The target is Globin-2, a member of the globin family of helical, heme-binding proteins. Its site is mostly helical, with nonpolar side chains such as L60, L63, M64 and L85 among charged ones such as D21, K56, K81 and K90.

Target sequence: VSQADIAAVQTSWRRCYCSWDNEDGLKFYQTLFDSNSKIRHAFESAGATNDTEMEKQANLFGLMMTQFIDNLDDTTALNYKISGLMATHKTRNVVDPALFAIALNELVKFIGNQQPAWKNVTAVILSQMKIALSSN

Starting design, an 84-residue minibinder: GLTPEEERLYIQSGQFYLDVFAEEARRKARRGEAEPPEDLSSEEVARELGRYLLENPGAPADLAADPERAQEVARELREAARRR

Predicted starting complex, target first:
Amino acid sequence: VSQADIAAVQTSWRRCYCSWDNEDGLKFYQTLFDSNSKIRHAFESAGATNDTEMEKQANLFGLMMTQFIDNLDDTTALNYKISGLMATHKTRNVVDPALFAIALNELVKFIGNQQPAWKNVTAVILSQMKIALSSN
Amino acid sequence: GLTPEEERLYIQSGQFYLDVFAEEARRKARRGEAEPPEDLSSEEVARELGRYLLENPGAPADLAADPERAQEVARELREAARRR
Repeated sequence: VSQADIAAVQTSWRRCYCSWDNEDGLKFYQTLFDSNSKIRHAFESAGATNDTEMEKQANLFGLMMTQFIDNLDDTTALNYKISGLMATHKTRNVVDPALFAIALNELVKFIGNQQPAWKNVTAVILSQMKIALSSN
Repeated sequence: GLTPEEERLYIQSGQFYLDVFAEEARRKARRGEAEPPEDLSSEEVARELGRYLLENPGAPADLAADPERAQEVARELREAARRR
């Protein structure tokens, strides 16, 4: 990804994140569930069936994305953080990257601006997630 | 004992969440909603937190929502590790 892509995404995310905990994170998750029944059923089967639990998950997602976005200009730090998140999933044998790809694609749509930059950045993040999930 | 790979995964996952919880606590402190977080980062605390979170799958979201509780959990894990 170019420095221009990084700057565009960092600015875009900072604006989005300003209202994430208030309302927008929950709206993102509701949109994700409405458009992706497989994801909705997975969360419902795990007991996350109310707005309060969904809001907690959305807020955590926002914090995780902030960790990645803030480190786009430091590849070593970025990869370390992605590996850390993937480690939590590997300890639970949750190693299917398709759900991460769906969530990132829906985030790009939800944000609605800087689409080429966001697509480039999320592709890099997803590529590194796949690498981390496939290594021992 | 943990295998070397298990230890690495626990350290990596625990440190990731320590960073996440600290960022949320700092964000709240900047808004005047909480005290600044204590720096509890260490390899030992990260390993113990990684194990704790594996055993308690709902905890990451719960602790992200409650940075004071996250600090309390980290302190308890540090104390438990010191007794081993």

The binder's first helix lies along the site, with its F16 against target M64, K81, G84 and L85, and its second and third helices add smaller patches. Every structure and binding outcome described here is computed, not measured. Each variant is built on the baseline, the best design so far, and judged against it. Edits always refer to binder residues.

## Variant 1: V73F

The V73F variant is predicted to bring no gain and no loss. Binder position 73, on the fourth helix, makes no lasting target contact as either valine or phenylalanine, so the added ring has nothing on the target to bind. The starting design remains the baseline.

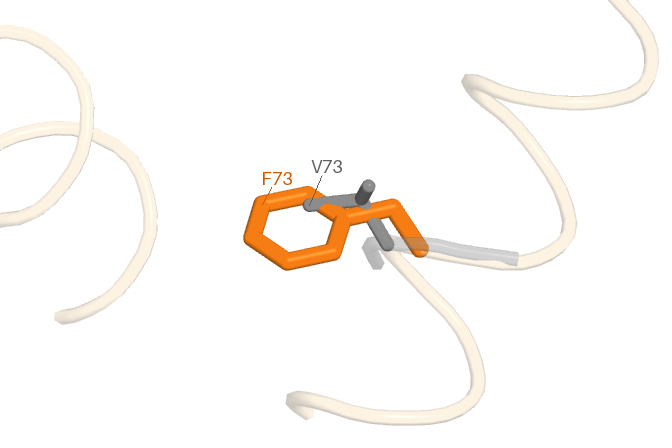
V73F has no target residue near enough to draw; throughout the close-ups, old side chains are gray, new ones orange and target residues blue. Throughout, dashed lines are the polar contacts of just the one model drawn; a bond that most other predictions lack is treated as absent in the text.

## Variant 2: S13G + V20W

The predicted effect of S13G + V20W is that binding gets much weaker, and the pair is dropped. In the baseline, binder S13 rests against target A87 and T88, and binder V20 against L63 and Q67. The variant cannot be placed reliably on the target. Glycine may loosen the first helix, or tryptophan may be too large for the valine's space.

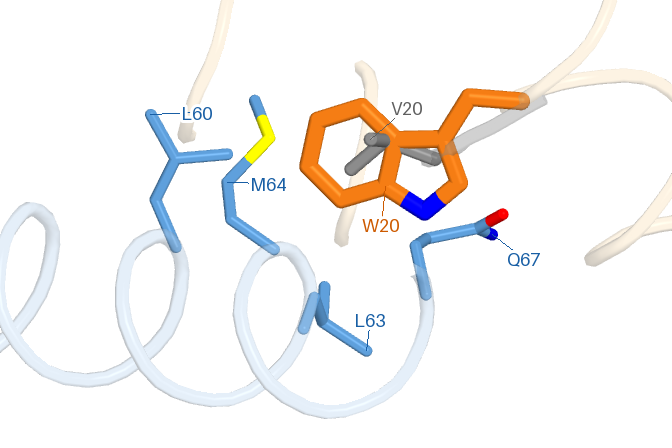
V20W is shown with target L60, L63, M64 and Q67.

## Variant 3: L53W

With L53W in place, the target is predicted to be engaged about as well as by the baseline. The leucine, on the second helix, only grazes target R92, and the tryptophan finds no stable partner. Elsewhere, binder Q12 gains contact with target G84 and A87, while binder R27 loses its salt bridge to D21. The edit is not kept.

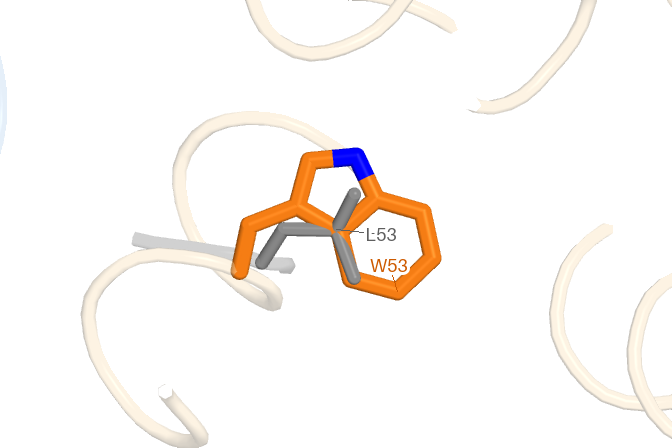
L53W is shown with no target residue in drawing range.

## Variant 4: S13A

The S13A substitution enhances predicted affinity and becomes the baseline. The serine sat against target A87 and T88, whereas the alanine only brushes G84, A87 and T88. Nearby, binder Q12 and Q15 now reach target Y80 and binder F16 adds Q67, although binder Y10 leaves T91 and V20 leaves Q67. Alanine favors helices and has no hydroxyl to bury, which may let the first helix settle more comfortably.

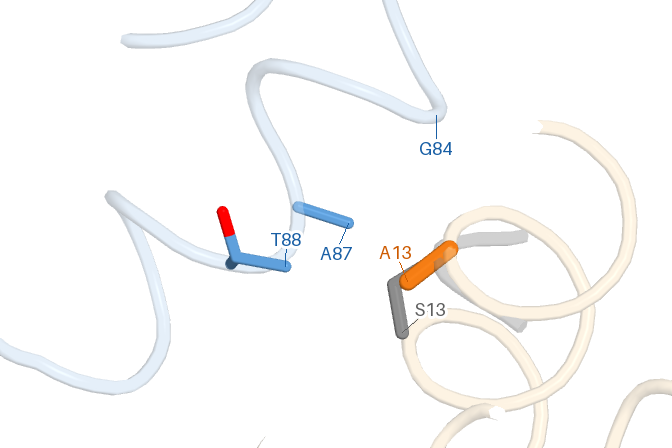
S13A is shown with target G84, A87 and T88.

## Variant 5: E24L

The computed effect of E24L on binding is a large reduction, so it is discarded. Binder E24 touches target L63 and lies near the like-charged D21. Leucine removes that repulsion and keeps the L63 contact, yet binder F16 loses target Q67 and F68, and binder Q12 loses Y80. Removing the charge is not enough, perhaps because this partly polar spot suits a side chain that can hydrogen bond.

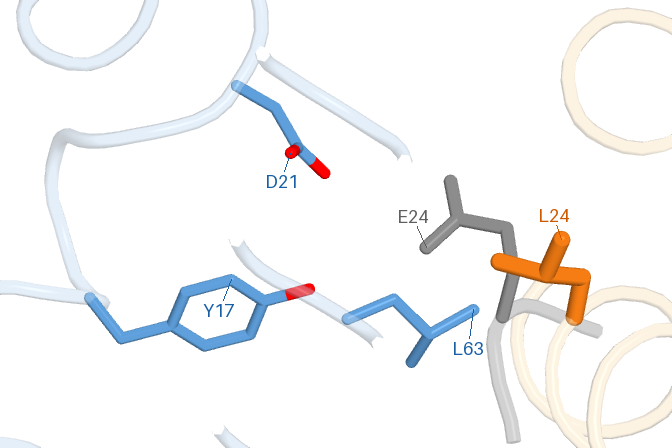
E24L is shown with target Y17, D21 and L63.

## Variant 6: R8N

The predicted consequence of R8N is preserved binding. Binder R8, early in the first helix, hydrogen bonds to the backbone of N136, the target's last residue, and the shorter asparagine loses that contact. An exposed bond to a chain end may be worth little, since water can readily replace it. The baseline keeps R8.

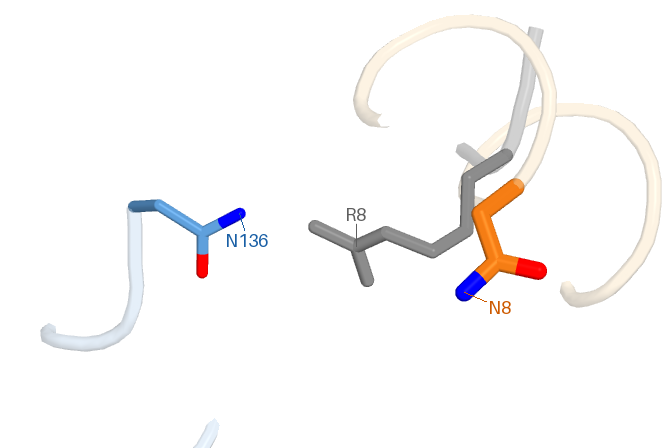
R8N is shown with target N136.

## Variant 7: F16E + Y17F

The F16E + Y17F variant is one to drop, as it is predicted to bind far worse. Binder F16 normally nestles among target M64, Q67, F68, K81, G84 and L85, while binder Y17 leans on T88. No dependable binding arrangement emerges for the variant. Putting a charge into a largely nonpolar hollow is the likelier cause, though the loss of the tyrosine hydroxyl is not tested separately.

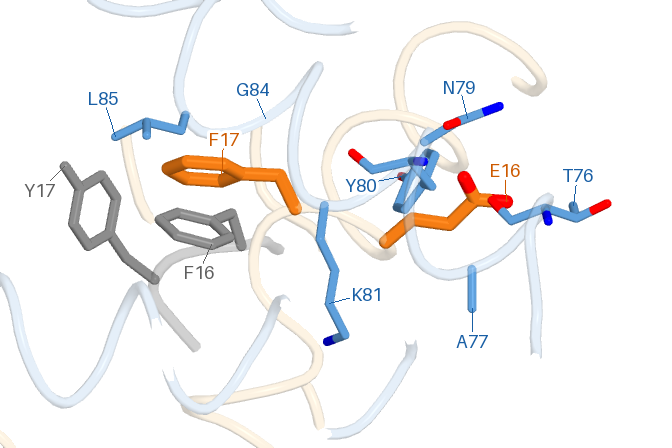
F16E + Y17F is overlaid on the baseline pose, with target residues including Y80, K81, G84 and L85.

## Variant 8: L54D + P57E

With L54D + P57E, binding is expected to become much weaker, and the baseline stands. Binder L54 covers target T88 and T91 from the second helix, and P57, in the following loop, skims R92. Although acids near an arginine might look attractive, the variant's position on the target is uncertain. Losing leucine's nonpolar surface could be responsible, as could freeing a loop that proline stiffens.

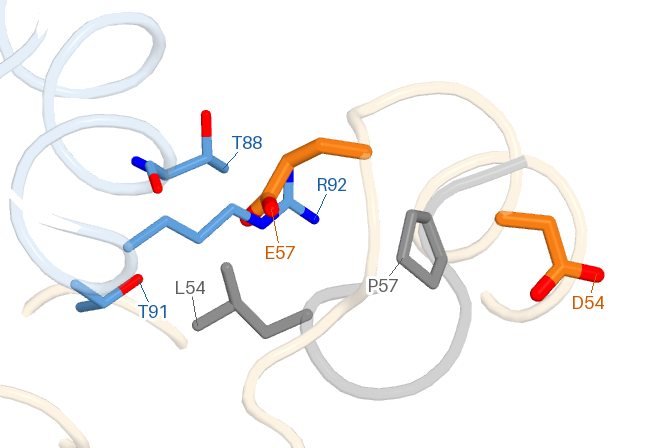
L54D + P57E is overlaid on the baseline pose, with target T88, T91 and R92.

## Variant 9: E35K

With E35K in place, the target is predicted to be engaged far worse than by the baseline. Binder E35 lies in a loop with no persistent target contact, yet reversing its charge leaves the complex without a trustworthy pose. The contacts do not explain this result. The glutamate stays.

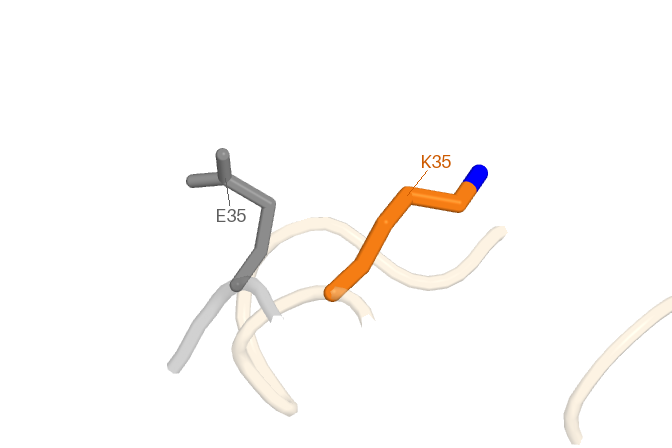
E35K is shown with no target residue close enough to include.

## Variant 10: P57F

The P57F substitution is about neutral for predicted affinity and is not carried forward. Where the proline just reached target R92, the phenylalanine lies against target A46, A48 and Q57, and the binder shifts. Binder Q12 gains hydrogen bonding to target S83, but Q12 and Q15 both leave Y80. The new contacts seem only to offset the lost ones.

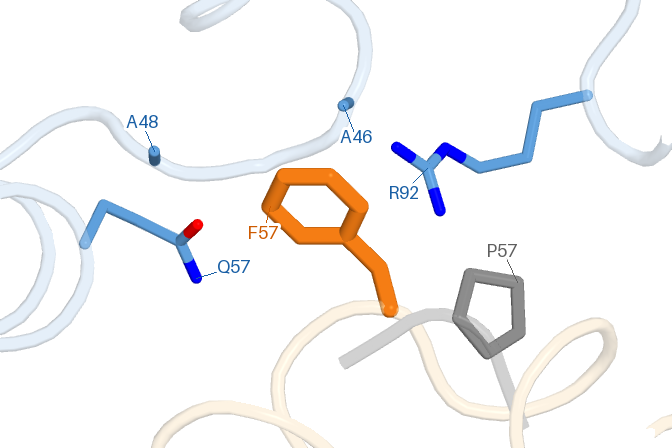
P57F is shown with target A46, A48, Q57 and R92.

## Variant 11: Q12E + Y17Q

The modelled effect of Q12E + Y17Q on binding is a large reduction, so neither edit is kept. Binder position 12 trades target Y80 for A87 and a hydrogen bond to S83, while binder position 17 still touches T88 as glutamine. Binder Q15 also leaves Y80, and binder F16 loses target Q67 and F68. The new hydrogen bond may not repay that lost packing, but the two edits cannot be separated.

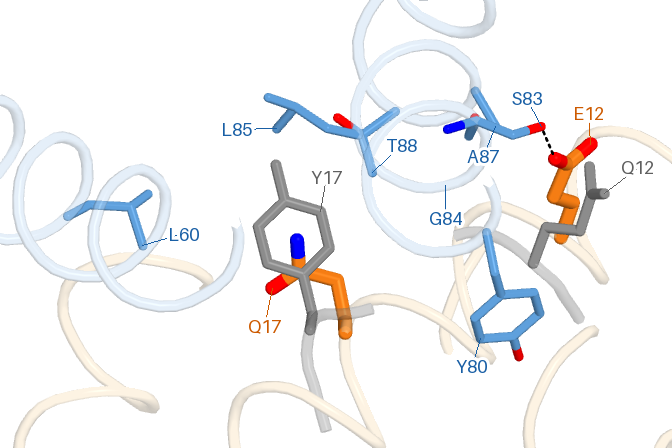
Q12E + Y17Q is shown with target residues including Y80, S83, A87 and T88.

## Variant 12: G50S + L54R

The expected consequence of G50S + L54R is greatly weakened binding, and the pair is set aside. Binder G50 has no regular target partner, while L54 rests on target T88 and T91. The variant has no convincing docked position. Arginine would bring a positive charge near target R92, a plausible cost, although the serine could also disturb the second helix.

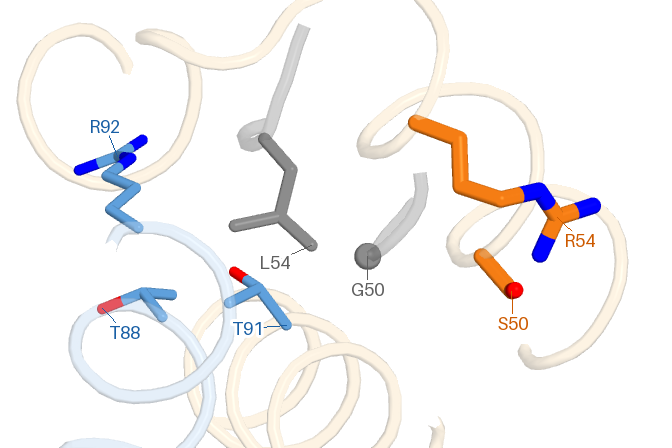
G50S + L54R is overlaid on the baseline pose, with target T88, T91 and R92.

## Variant 13: F16E + D19S

The F16E + D19S variant is predicted to bind far worse and is dropped. It removes both the binder's ring beside target M64 and L85 and the salt bridge from binder D19 to target K81, and no reliable complex results. Both variants containing F16E fare this way, which points toward the phenylalanine without isolating it or showing what D19 is worth.

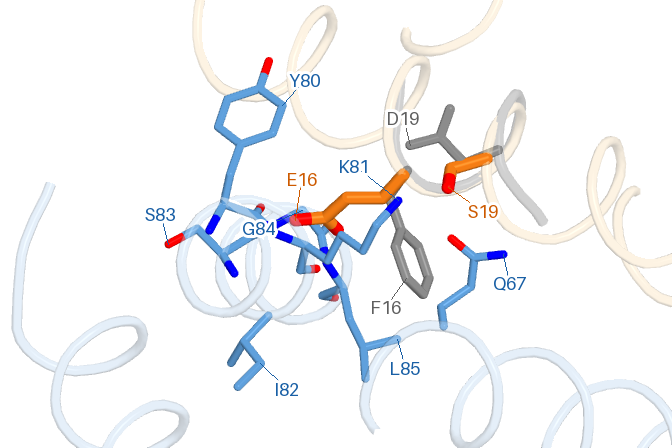
F16E + D19S is overlaid on the baseline pose, with target residues including Q67, K81, G84 and L85.

## Variant 14: A61Y + A64Y

The predicted effect of A61Y + A64Y is that binding gets much weaker, so both alanines stay. On the third helix, binder A61 touches target K56, and A64 lightly meets L60 and L63. The tyrosines reach further: Y61 adds target Q57 and L60, while Y64 lies against N59, L60 and L63 and hydrogen bonds to D21. However, the first helix loses contact with target Y80, and binder F16 with Q67, suggesting that the added bulk displaces it.

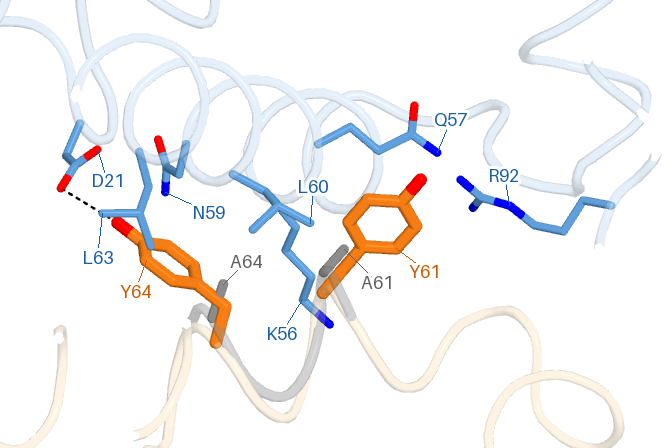
A61Y + A64Y is shown with target residues including D21, K56, N59, L60 and L63.

## Variant 15: E24L + L54F

With E24L + L54F in place, the target is predicted to be engaged worse than by the baseline, which is retained. Binder L24 again keeps the contact with target L63, while binder position 54 moves from T88 and T91 to T91 and R92. As with E24L alone, binder Q12 loses target Y80 and F16 loses Q67, so the leucine is the more probable liability.

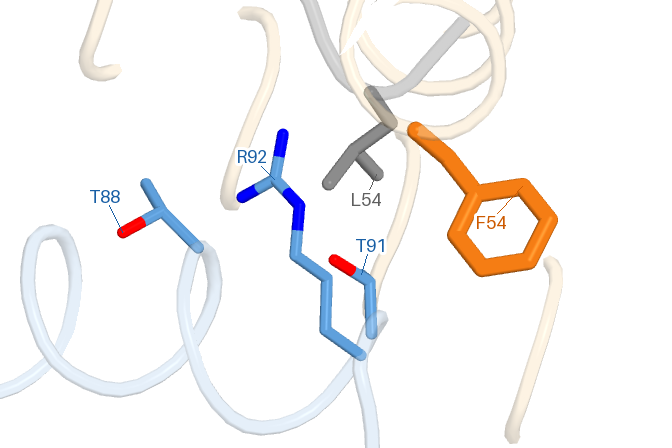
L54F is shown with target T88, T91 and R92.

## Variant 16: E23Q + E24Q

The E23Q + E24Q substitutions greatly enhance predicted affinity and join S13A in the baseline. Binder E23 and E24 sat near the target acids D70 and D21, respectively. Now binder Q23 lies against target L63 and T66 and hydrogen bonds to Q67, while Q24 keeps L63 and hydrogen bonds to N59. Binder R31 also gains a salt bridge to target D21, and the binder's A64 backbone bonds to N59.

Glutamine sheds the charge while remaining polar, which may explain the contrast with leucine at position 24. The gain belongs to the pair, since neither edit is tested alone.

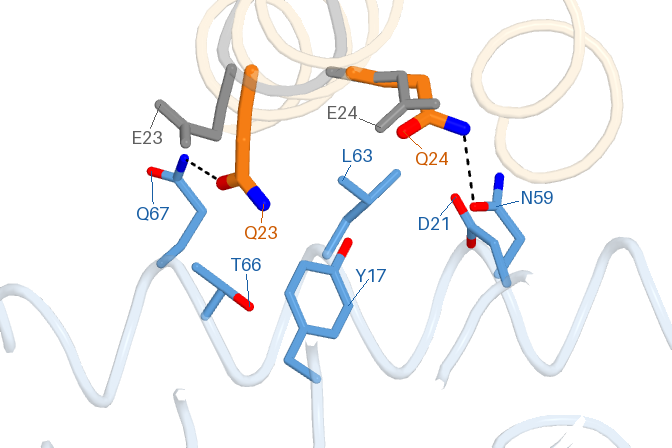
E23Q + E24Q is shown with target Y17, D21, N59, L63, T66 and Q67.

## Variant 17: L54F

The computed effect of L54F, judged against the new baseline, is neutral, and leucine stays. Binder L54 touches target T88 and T91, whereas phenylalanine touches only T91. This tolerance, set beside the pairs containing aspartate or arginine here, suggests that nonpolar character matters more than exact shape.

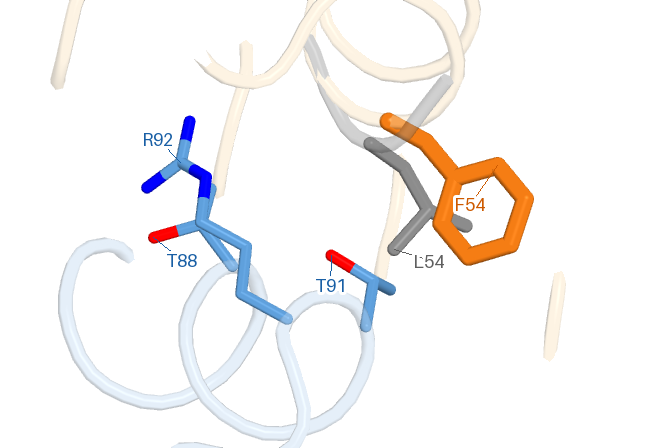
L54F is shown beside target T88, T91 and R92.

## Variant 18: E5R + Q15N

The predicted consequence of E5R + Q15N is strengthened binding, and both edits are kept. Binder position 5 retains its contact with target N136 and adds a hydrogen bond to it, despite bringing a like charge near K90. Binder Q15 has no stable contact in the current baseline, but N15 lies against target Y80 and hydrogen bonds to it. Either new bond could account for the gain.

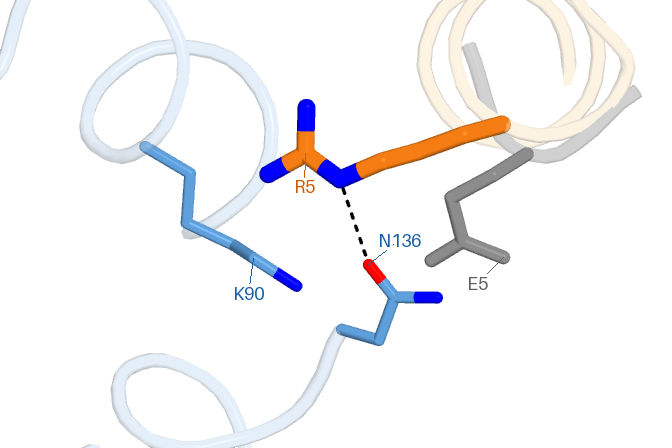
E5R is shown with target K90 and N136.

## What the target wants

The best design carries E5R + S13A + Q15N + E23Q + E24Q. It is predicted to bind far better than the start, with a confidently modelled interface.

Final design: GLTPREERLYIQAGNFYLDVFAQQARRKARRGEAEPPEDLSSEEVARELGRYLLENPGAPADLAADPERAQEVARELREAARRR

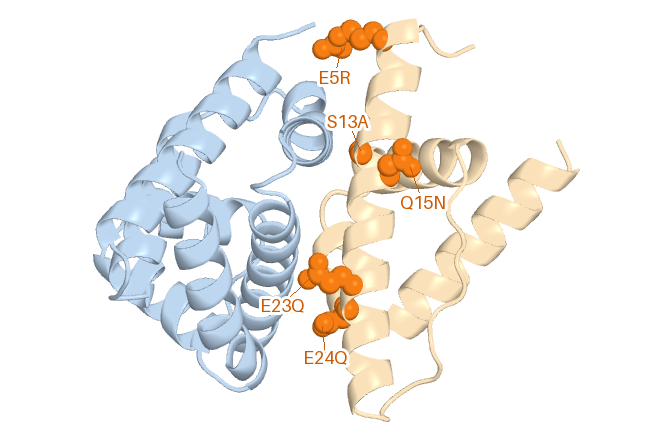
The final complex shows the target in pale blue, the binder in pale orange, and side chains that differ from the start as orange spheres.

The predictions favor a first helix anchored by a large nonpolar side chain, binder F16, against target M64, F68 and L85. Around it, they favor a small alanine at binder position 13, the compact V20 against target L63, and neutral, hydrogen-bonding side chains at 23 and 24, facing target Q67 and N59. The best design also pairs binder D19 with target K81, R27 and R31 with D21, and D62 with K56. At the edges, binder R5 and N15 together are favored for hydrogen bonding to target N136 and Y80, and leucine or phenylalanine at binder position 54 covers target T91.

The predictions disfavor acids facing target D21 and D70, leucine at binder position 24, and the unexplained E35K. They also disfavor the combinations that put charge at binder position 16 or 54, glycine at 13 with tryptophan at 20, glutamate at 12 with glutamine at 17, or tyrosines at 61 and 64. Extra bulk brings no predicted gain in any variant, whereas matching charge and hydrogen bonding to the target appears to help most.